Learning to fit a minibinder to MJ0582

The surface this binder covers on MJ0582, an uncharacterized protein from Methanocaldococcus jannaschii, is an exposed strand edge flanked by helices that carry both hydrophobic and charged side chains. The 75-residue minibinder pairs its fourth strand with that edge and lays its first helix alongside. Every structure and effect described here is computed by a predictive model, and none is measured.

Target sequence: MKVAIIACQKMVEMGCPGKEACVSCFKAINEKSGAFERYKDVELVAFTTCGGCPGRRFPMRVKLLKTAAGAEAIHIANCTFLQPECPYINFDEICKKLMEELEIPIVFGTHTLVKKGEVVCTCGDNKE

Starting binder: GHKLSKSERIIVNIVKNFAPELVNDVKRILESGKYTRRILKDGTIIDIKKIDGFLILTLEMPNRRLIIIMDDPHQ

Structure prediction before any mutation:
């Protein structure tokens, strides 16, 4: 499975104090753990961010993960949902549109599946 | 050297986590301001280009590949 990751730019810039958020995504890929346990094999082929608040180009960036990098599944990194919850991107709405257009799953989470209660959507894929 | 943009600093952070052995080569190319394609002695390709308002870095290593997509800081 060729996977791509899209993360919160703000969190990537800060390098989450004591969290190692970016490290955790790459560790999960290398160990095939967390949200990546669902695949027989996993290869990270692309990485991007939301582009910064308000994330106006988020849908375009997600499309490029498939069209430019050949992603077969897209994972939204856990840092996107942590703090504060993103007030700019309606993940439910955008995820549905992108899944319909791209015909690949968009999964919430990398090193864990996201079950925060505020955002719960895996367009076209309802695993855990 | 030259001051790295926000997009370029994020690229360096991602490379540190994906392929730390390539960090210095990537930084050198970014600091030069000459976005170009480089082939390292082991056959690794580092390609940095601007397309449609994006800054796109491609790492092609013998057994793995990564594309990093950021905003072009001047679009």
């Amino acid at each position: 499975m060729k996977v791509a990751i899209i993360a919160c730019q703000k969190m990537v810039e800060m390098g989450c104090p004591g969290k190692e958020a970016c490290v955790s995504c790459f560790k999960a890929i290398n160990e095939k753990s967390g949200a990546f346990e669902r695949y027989k094999d996993v290869e990270l082929v692309a990485f991007t961010t939301c582009g910064g608040c308000p994330g106006r180009r988020f849908p375009m960036r997600v499309k490029l993960l498939k069209t430019a990098a050949g992603a077969e599944a897209i994972h939204i990194a856990n840092c996107t949902f942590l703090q504060p919850e993103c007030p700019y991107i309606n993940f439910d709405e955008i995820c549905k549109k992108l899944m319909e257009e791209l015909e690949i799953p968009i999964v919430f989470g990398t090193h864990t599946l996201v079950k925060k209660g505020e955002v719960v959507c895996t367009c076209g894929d309802n695993k855990e | 050297g030259h001051k790295l943009s926000k997009s370029e600093r994020i690229i360096v952070n991602i490379v540190k986590n994906f392929a730390p052995e390539l960090v210095n080569d990537v930084k050198r190319i970014l600091e030069s301001g000459k976005y170009t394609r480089r082939i390292l002695k082991d056959g690794t390709i580092i390609d940095i280009k601007k397309i449609d308002g994006f800054l796109i870095l491609t790492l092609e290593m013998p057994n793995r590949r990564l594309i990093i997509i950021m905003d072009d800081p001047h679009q």

Each mutant is built on the template, meaning the best design so far. All substitutions are in the binder.

Q: Is the L66M+I67F mutant an improvement over the starting template?

A: No, it is predicted to be on par. On the pairing strand, M66 keeps the leucine's contacts with target L44 and V45 and trades A46 for F26 and F47. Binder F67 retains the backbone hydrogen bonds to target V45 and F47 and adds A46. Binder I10 and I69 lose some packing, which may offset the gains. The template stays.

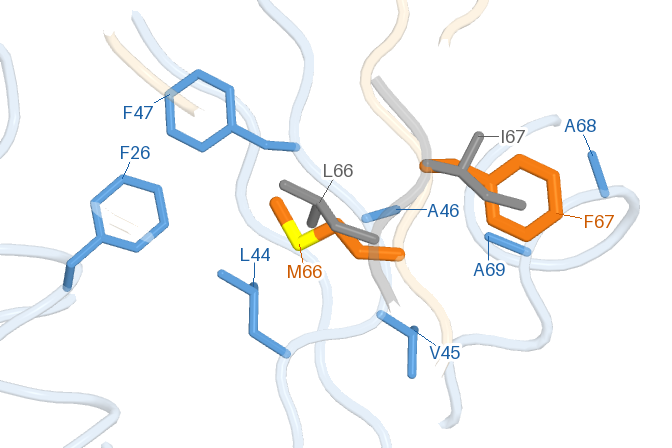
L66M+I67F near target F26, L44 to F47, A68 and A69, with old side chains gray, new ones orange and target residues blue. The close-ups each come from a single predicted structure, whose polar contacts are dashed; the text counts only contacts that most of the models share.

Q: Would you estimate that R65I+I67F+M70Q improves, impairs or maintains binding?

A: It likely maintains it, by prediction, so nothing is adopted. Binder position 65 only grazes the target strand with either side chain, and F67 again adds target A46. Further along the strand, Q70 replaces methionine's packing against target T49 with hydrogen bonds to T49 and R61.

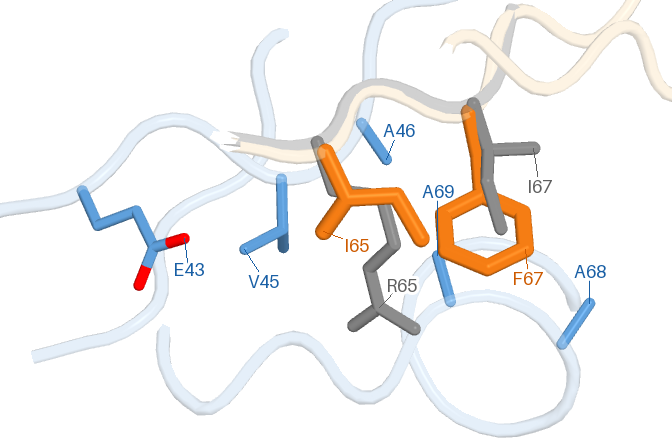
R65I and I67F beside target E43, V45, A46, A68 and A69.

Q: Would G53R+I69E make a stronger or a weaker candidate?

A: Far weaker, the prediction suggests, and it is dropped. In the template, loop residue G53 lies near target R57, while I69 rests against target L64 and makes backbone hydrogen bonds to F47, T48 and R61. The mutant cannot be placed reliably, so its contacts are unknown. Burying a glutamate or setting one arginine beside another could each be costly.

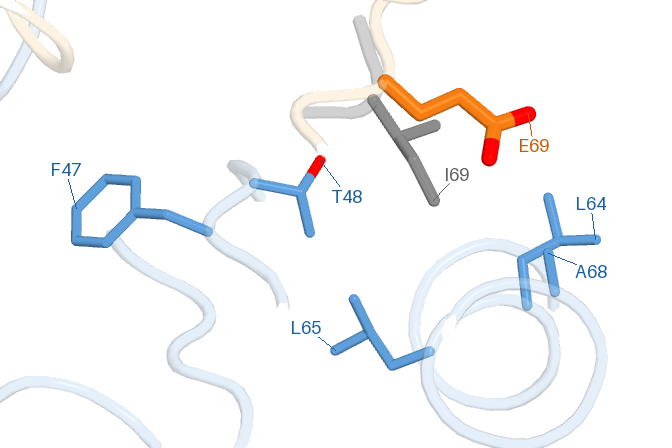
I69E with target F47, T48, L64, L65 and A68.

Q: Does R65I+M70Y raise binding?

A: It doesn't; predicted binding falls sharply, and the template stands. Binder position 65 remains peripheral. Y70 keeps methionine's contact with target T49, reaches Q9 and hydrogen-bonds to E13, while binder I10 loses target Q9. These contacts do not explain so large a drop. Since R65I also appears in a neutral mutant, the bulky tyrosine is the likelier cause.

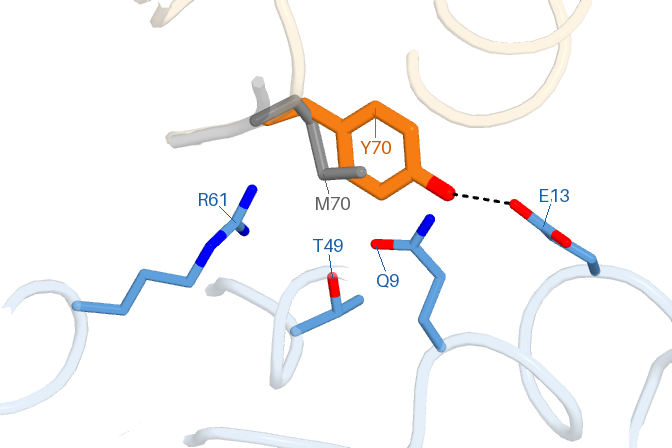
M70Y among target Q9, E13, T49 and R61.

Q: Is binding worse or better with R65Y+I69V?

A: Neither; computed binding is about unchanged, and the template stays. Y65 sits against target V45 and hydrogen-bonds to the backbone of A69, both of which arginine only brushes. The smaller binder V69 preserves strand pairing with target F47 but loses L64 and R61. Gains and losses along the strand may cancel.

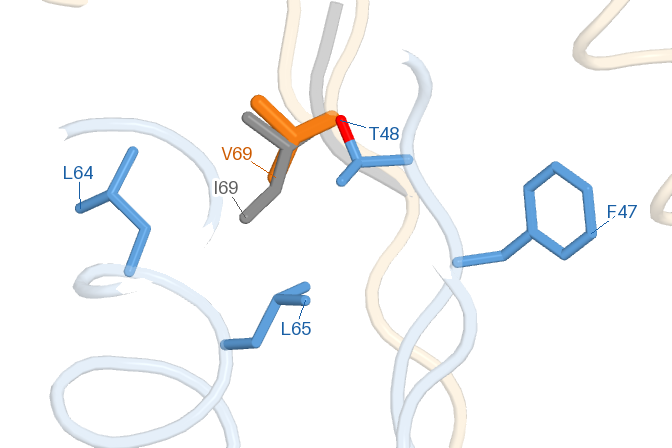
I69V facing target F47, T48, L64 and L65.

Q: Does the K6Y+I67F mutant improve on the template?

A: No, it is a predicted step backward and is set aside. In the first helix, K6 forms a salt bridge with target E13, which the uncharged tyrosine scarcely reaches. Binder F67 keeps its strand pairing and adds target A46 and A68. Because two neutral mutants also carry I67F, the lost charge pair is the more plausible explanation.

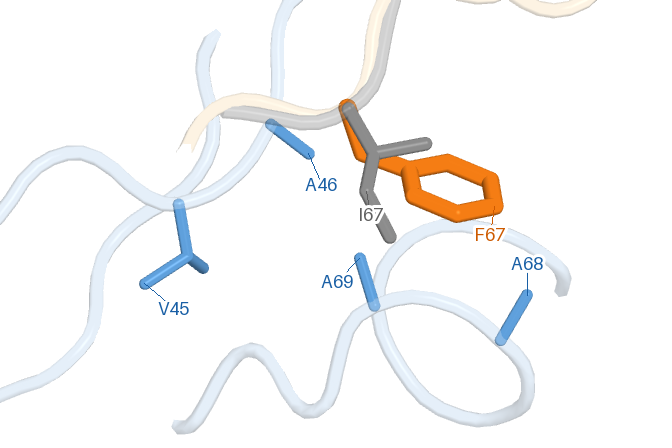
I67F next to target V45, A46, A68 and A69.

Q: Is D52E+F54W likely to improve, impair or maintain binding?

A: It is expected to maintain it, leaving the template in place. On the third strand, W54 covers the same target residues as phenylalanine: R57, M60, R61 and L64. The larger ring thus finds no new partner. In the adjoining loop, E52 loses the backbone hydrogen bond that D52 makes to target R57.

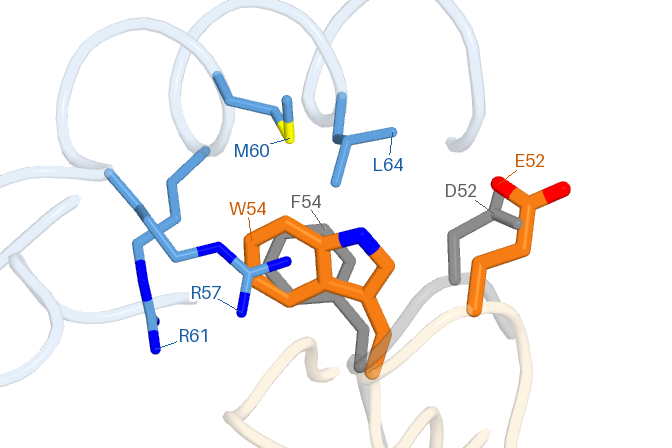
D52E+F54W by target R57, M60, R61 and L64.

Q: Would I10Y+N17M+F54Q be a stronger or a weaker candidate?

A: Neither; it is modelled as equivalent and is not kept. The binder shifts its pose. Where I10 touches target Q9, V12 and E13, tyrosine meets V12 and C22 and hydrogen-bonds to the V12 backbone. Binder M17 holds target F26 but releases V23. Binder Q54 exchanges broad aromatic packing for hydrogen bonds to target R57 and R61.

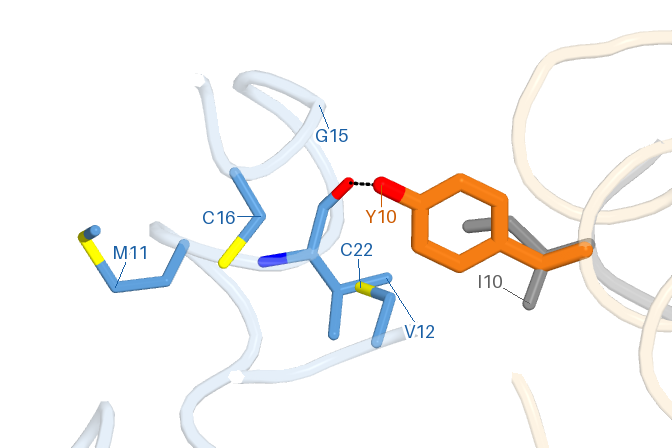
I10Y near target M11, V12, G15, C16 and C22, with the old binder laid onto the new pose.

Q: Can you say whether N17V+F54D raises binding?

A: It doesn't; predicted binding is flat, so the template remains. D54 gives up the ring's packing for salt bridges with target R57 and R61. On the helix side, binder V17 keeps target F26 but loses V23, and binder F18 loses target F26. The result could hide opposing effects.

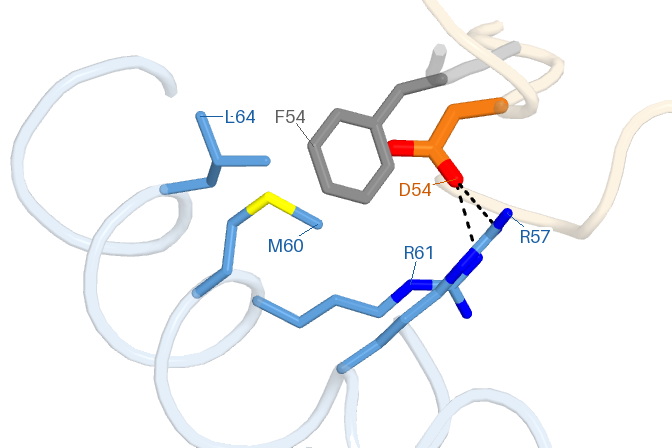
F54D with target R57, M60, R61 and L64.

Q: Is binding worse or better with F54D+E60N?

A: Better, as computed, and this mutant becomes the template. D54 again replaces aromatic packing with charge pairing, here to target R61. Binder position 60, also on the third strand, has no lasting target contact before or after. An acid plausibly suits this arginine-rich patch, but F54D is neutral alongside N17V, so the gain cannot be assigned to it alone.

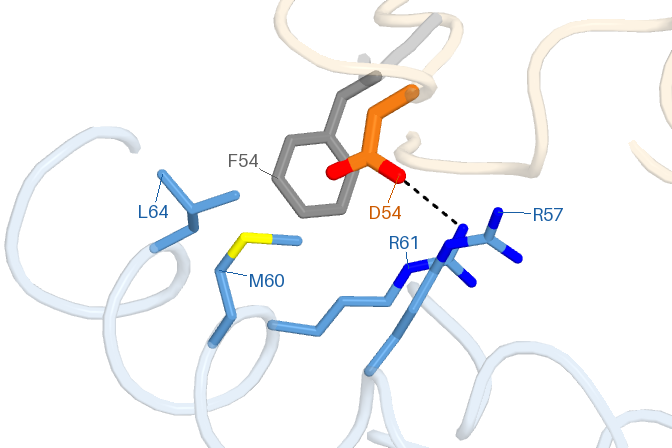
F54D opposite target R57, M60, R61 and L64.

Q: Is I56L+L66F+D71N an improvement over this new template?

A: Yes, a predicted improvement, and all three substitutions carry forward. F66 keeps leucine's contacts with target L44, V45 and A46 and adds the aromatic F47. Binder N71 trades salt bridges with target R57 and R61 for hydrogen bonds to R61 and the G51 backbone. Binder position 56 stays off the interface. Fuller hydrophobic packing may help, though no substitution is tested alone.

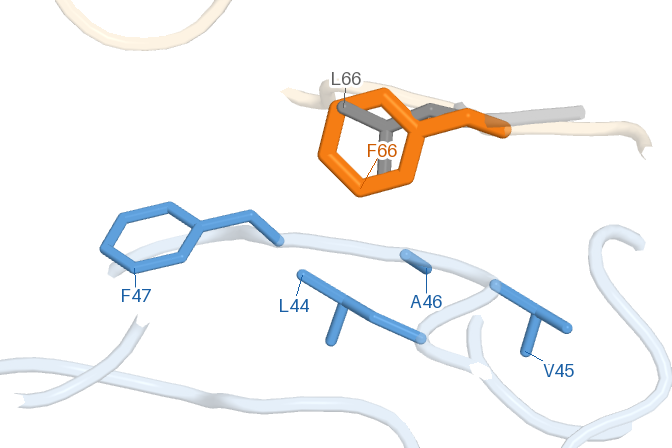
L66F alongside target L44, V45, A46 and F47.

Q: Do you expect I14T+V26A to improve, impair or maintain binding?

A: It likely improves predicted binding slightly, and the pair joins the template. In the first helix, T14 touches target F26 and F47 just as isoleucine does. Binder position 26, in the second helix, makes no consistent contact in either form. The contacts leave this small gain unexplained.

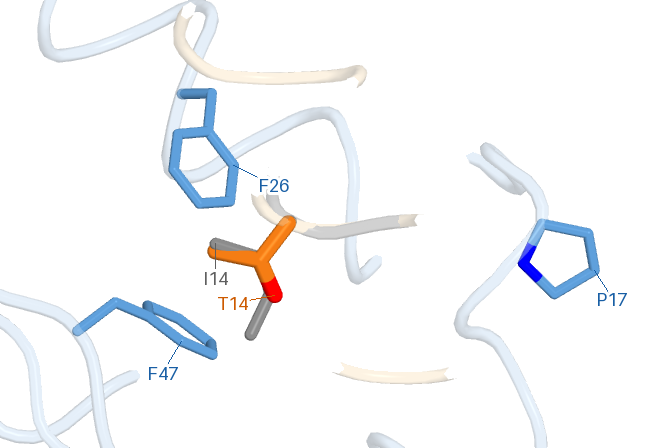
I14T near target P17, F26 and F47.

Q: Would H2R+I51H give a stronger or a weaker candidate?

A: Neither; it seems equivalent in the prediction and is left behind. Binder position 2 remains free of the target. On the second strand, H51 gains a contact with target L64 that isoleucine lacks, and binder N13 picks up target E20, with no evident benefit.

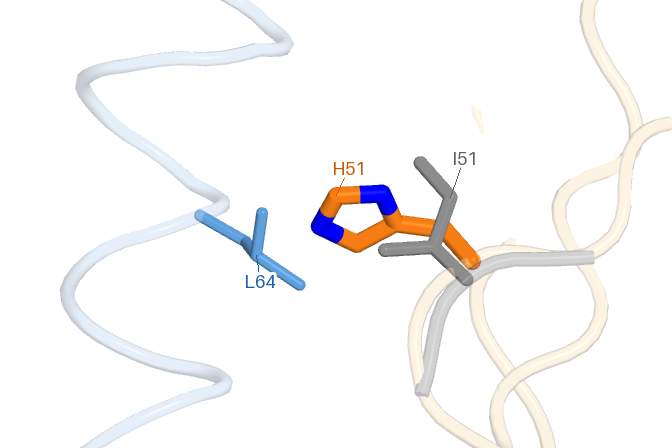
I51H beside target L64.

Q: Does K34R+K50P raise binding?

A: It doesn't; modelled binding is level, and the template is unchanged. Neither the binder's loop position 34 nor its second-strand position 50 engages the target steadily, before or after, which fits the lack of effect.

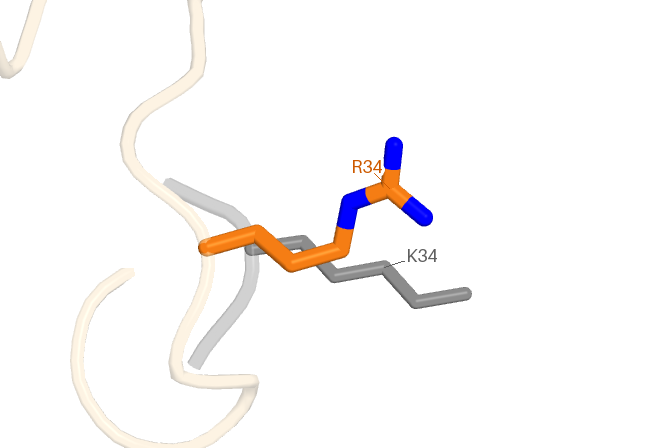
K34R, with no target residue close enough to be drawn.

Q: Is binding worse or better with I29L+K49E+N71D?

A: Neither; it is predicted to stay about the same, so the mutant is not adopted. Binder positions 29 and 49, in the second helix and second strand, remain outside the interface. Restoring D71 gives up target G51 and recovers a salt bridge with R61, suggesting that either an amide or an acid can serve here.

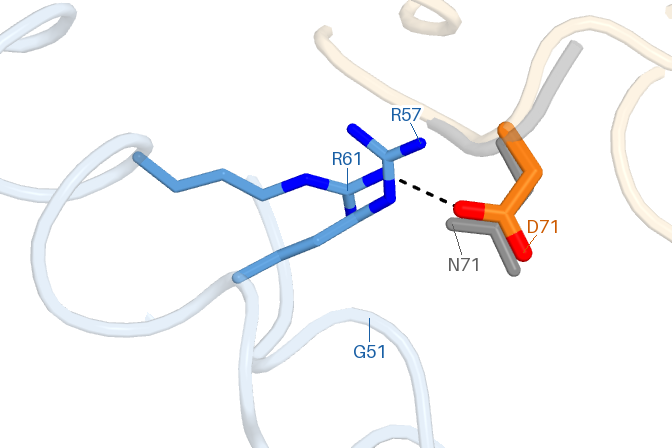
N71D with target G51, R57 and R61.

The best design overall carries I14T+V26A+F54D+I56L+E60N+L66F+D71N. It is predicted to bind far better than the start, with a confidently modelled interface.

Final binder: GHKLSKSERIIVNTVKNFAPELVNDAKRILESGKYTRRILKDGTIIDIKKIDGDLLLTLNMPNRRFIIIMNDPHQ

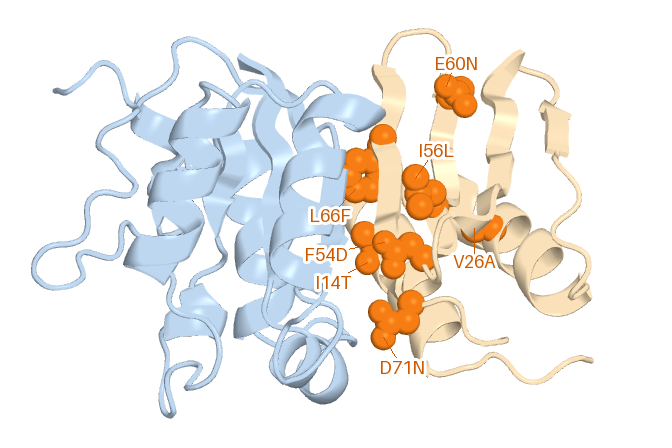
The whole final complex, with the target pale blue, the binder pale orange and side chains that differ from the start as orange spheres.

The predictions favor a binder that pairs its backbone at positions 67 and 69 with target V45 and F47 and surrounds that pairing with hydrophobic side chains. The best design has phenylalanine at 66, isoleucine at 67 and 69, and methionine at 70. On one flank, the binder's helix covers target V12 and F26 through positions 10, 14 and 17, with lysine at 6 meeting target E13. On the other, aspartate at 54 and an amide or acid at 71 complement target R57 and R61, although position 54 also tolerates aromatic rings and glutamine.

The predictions argue against a charge at binder position 69, a tyrosine at 70 and loss of the lysine at 6, though each warning is inferred from a double mutant. They also give little reason to add bulk just to gain contacts, since larger rings at binder positions 10, 54, 65 and 67 appear only in mutants that fail to improve on their template.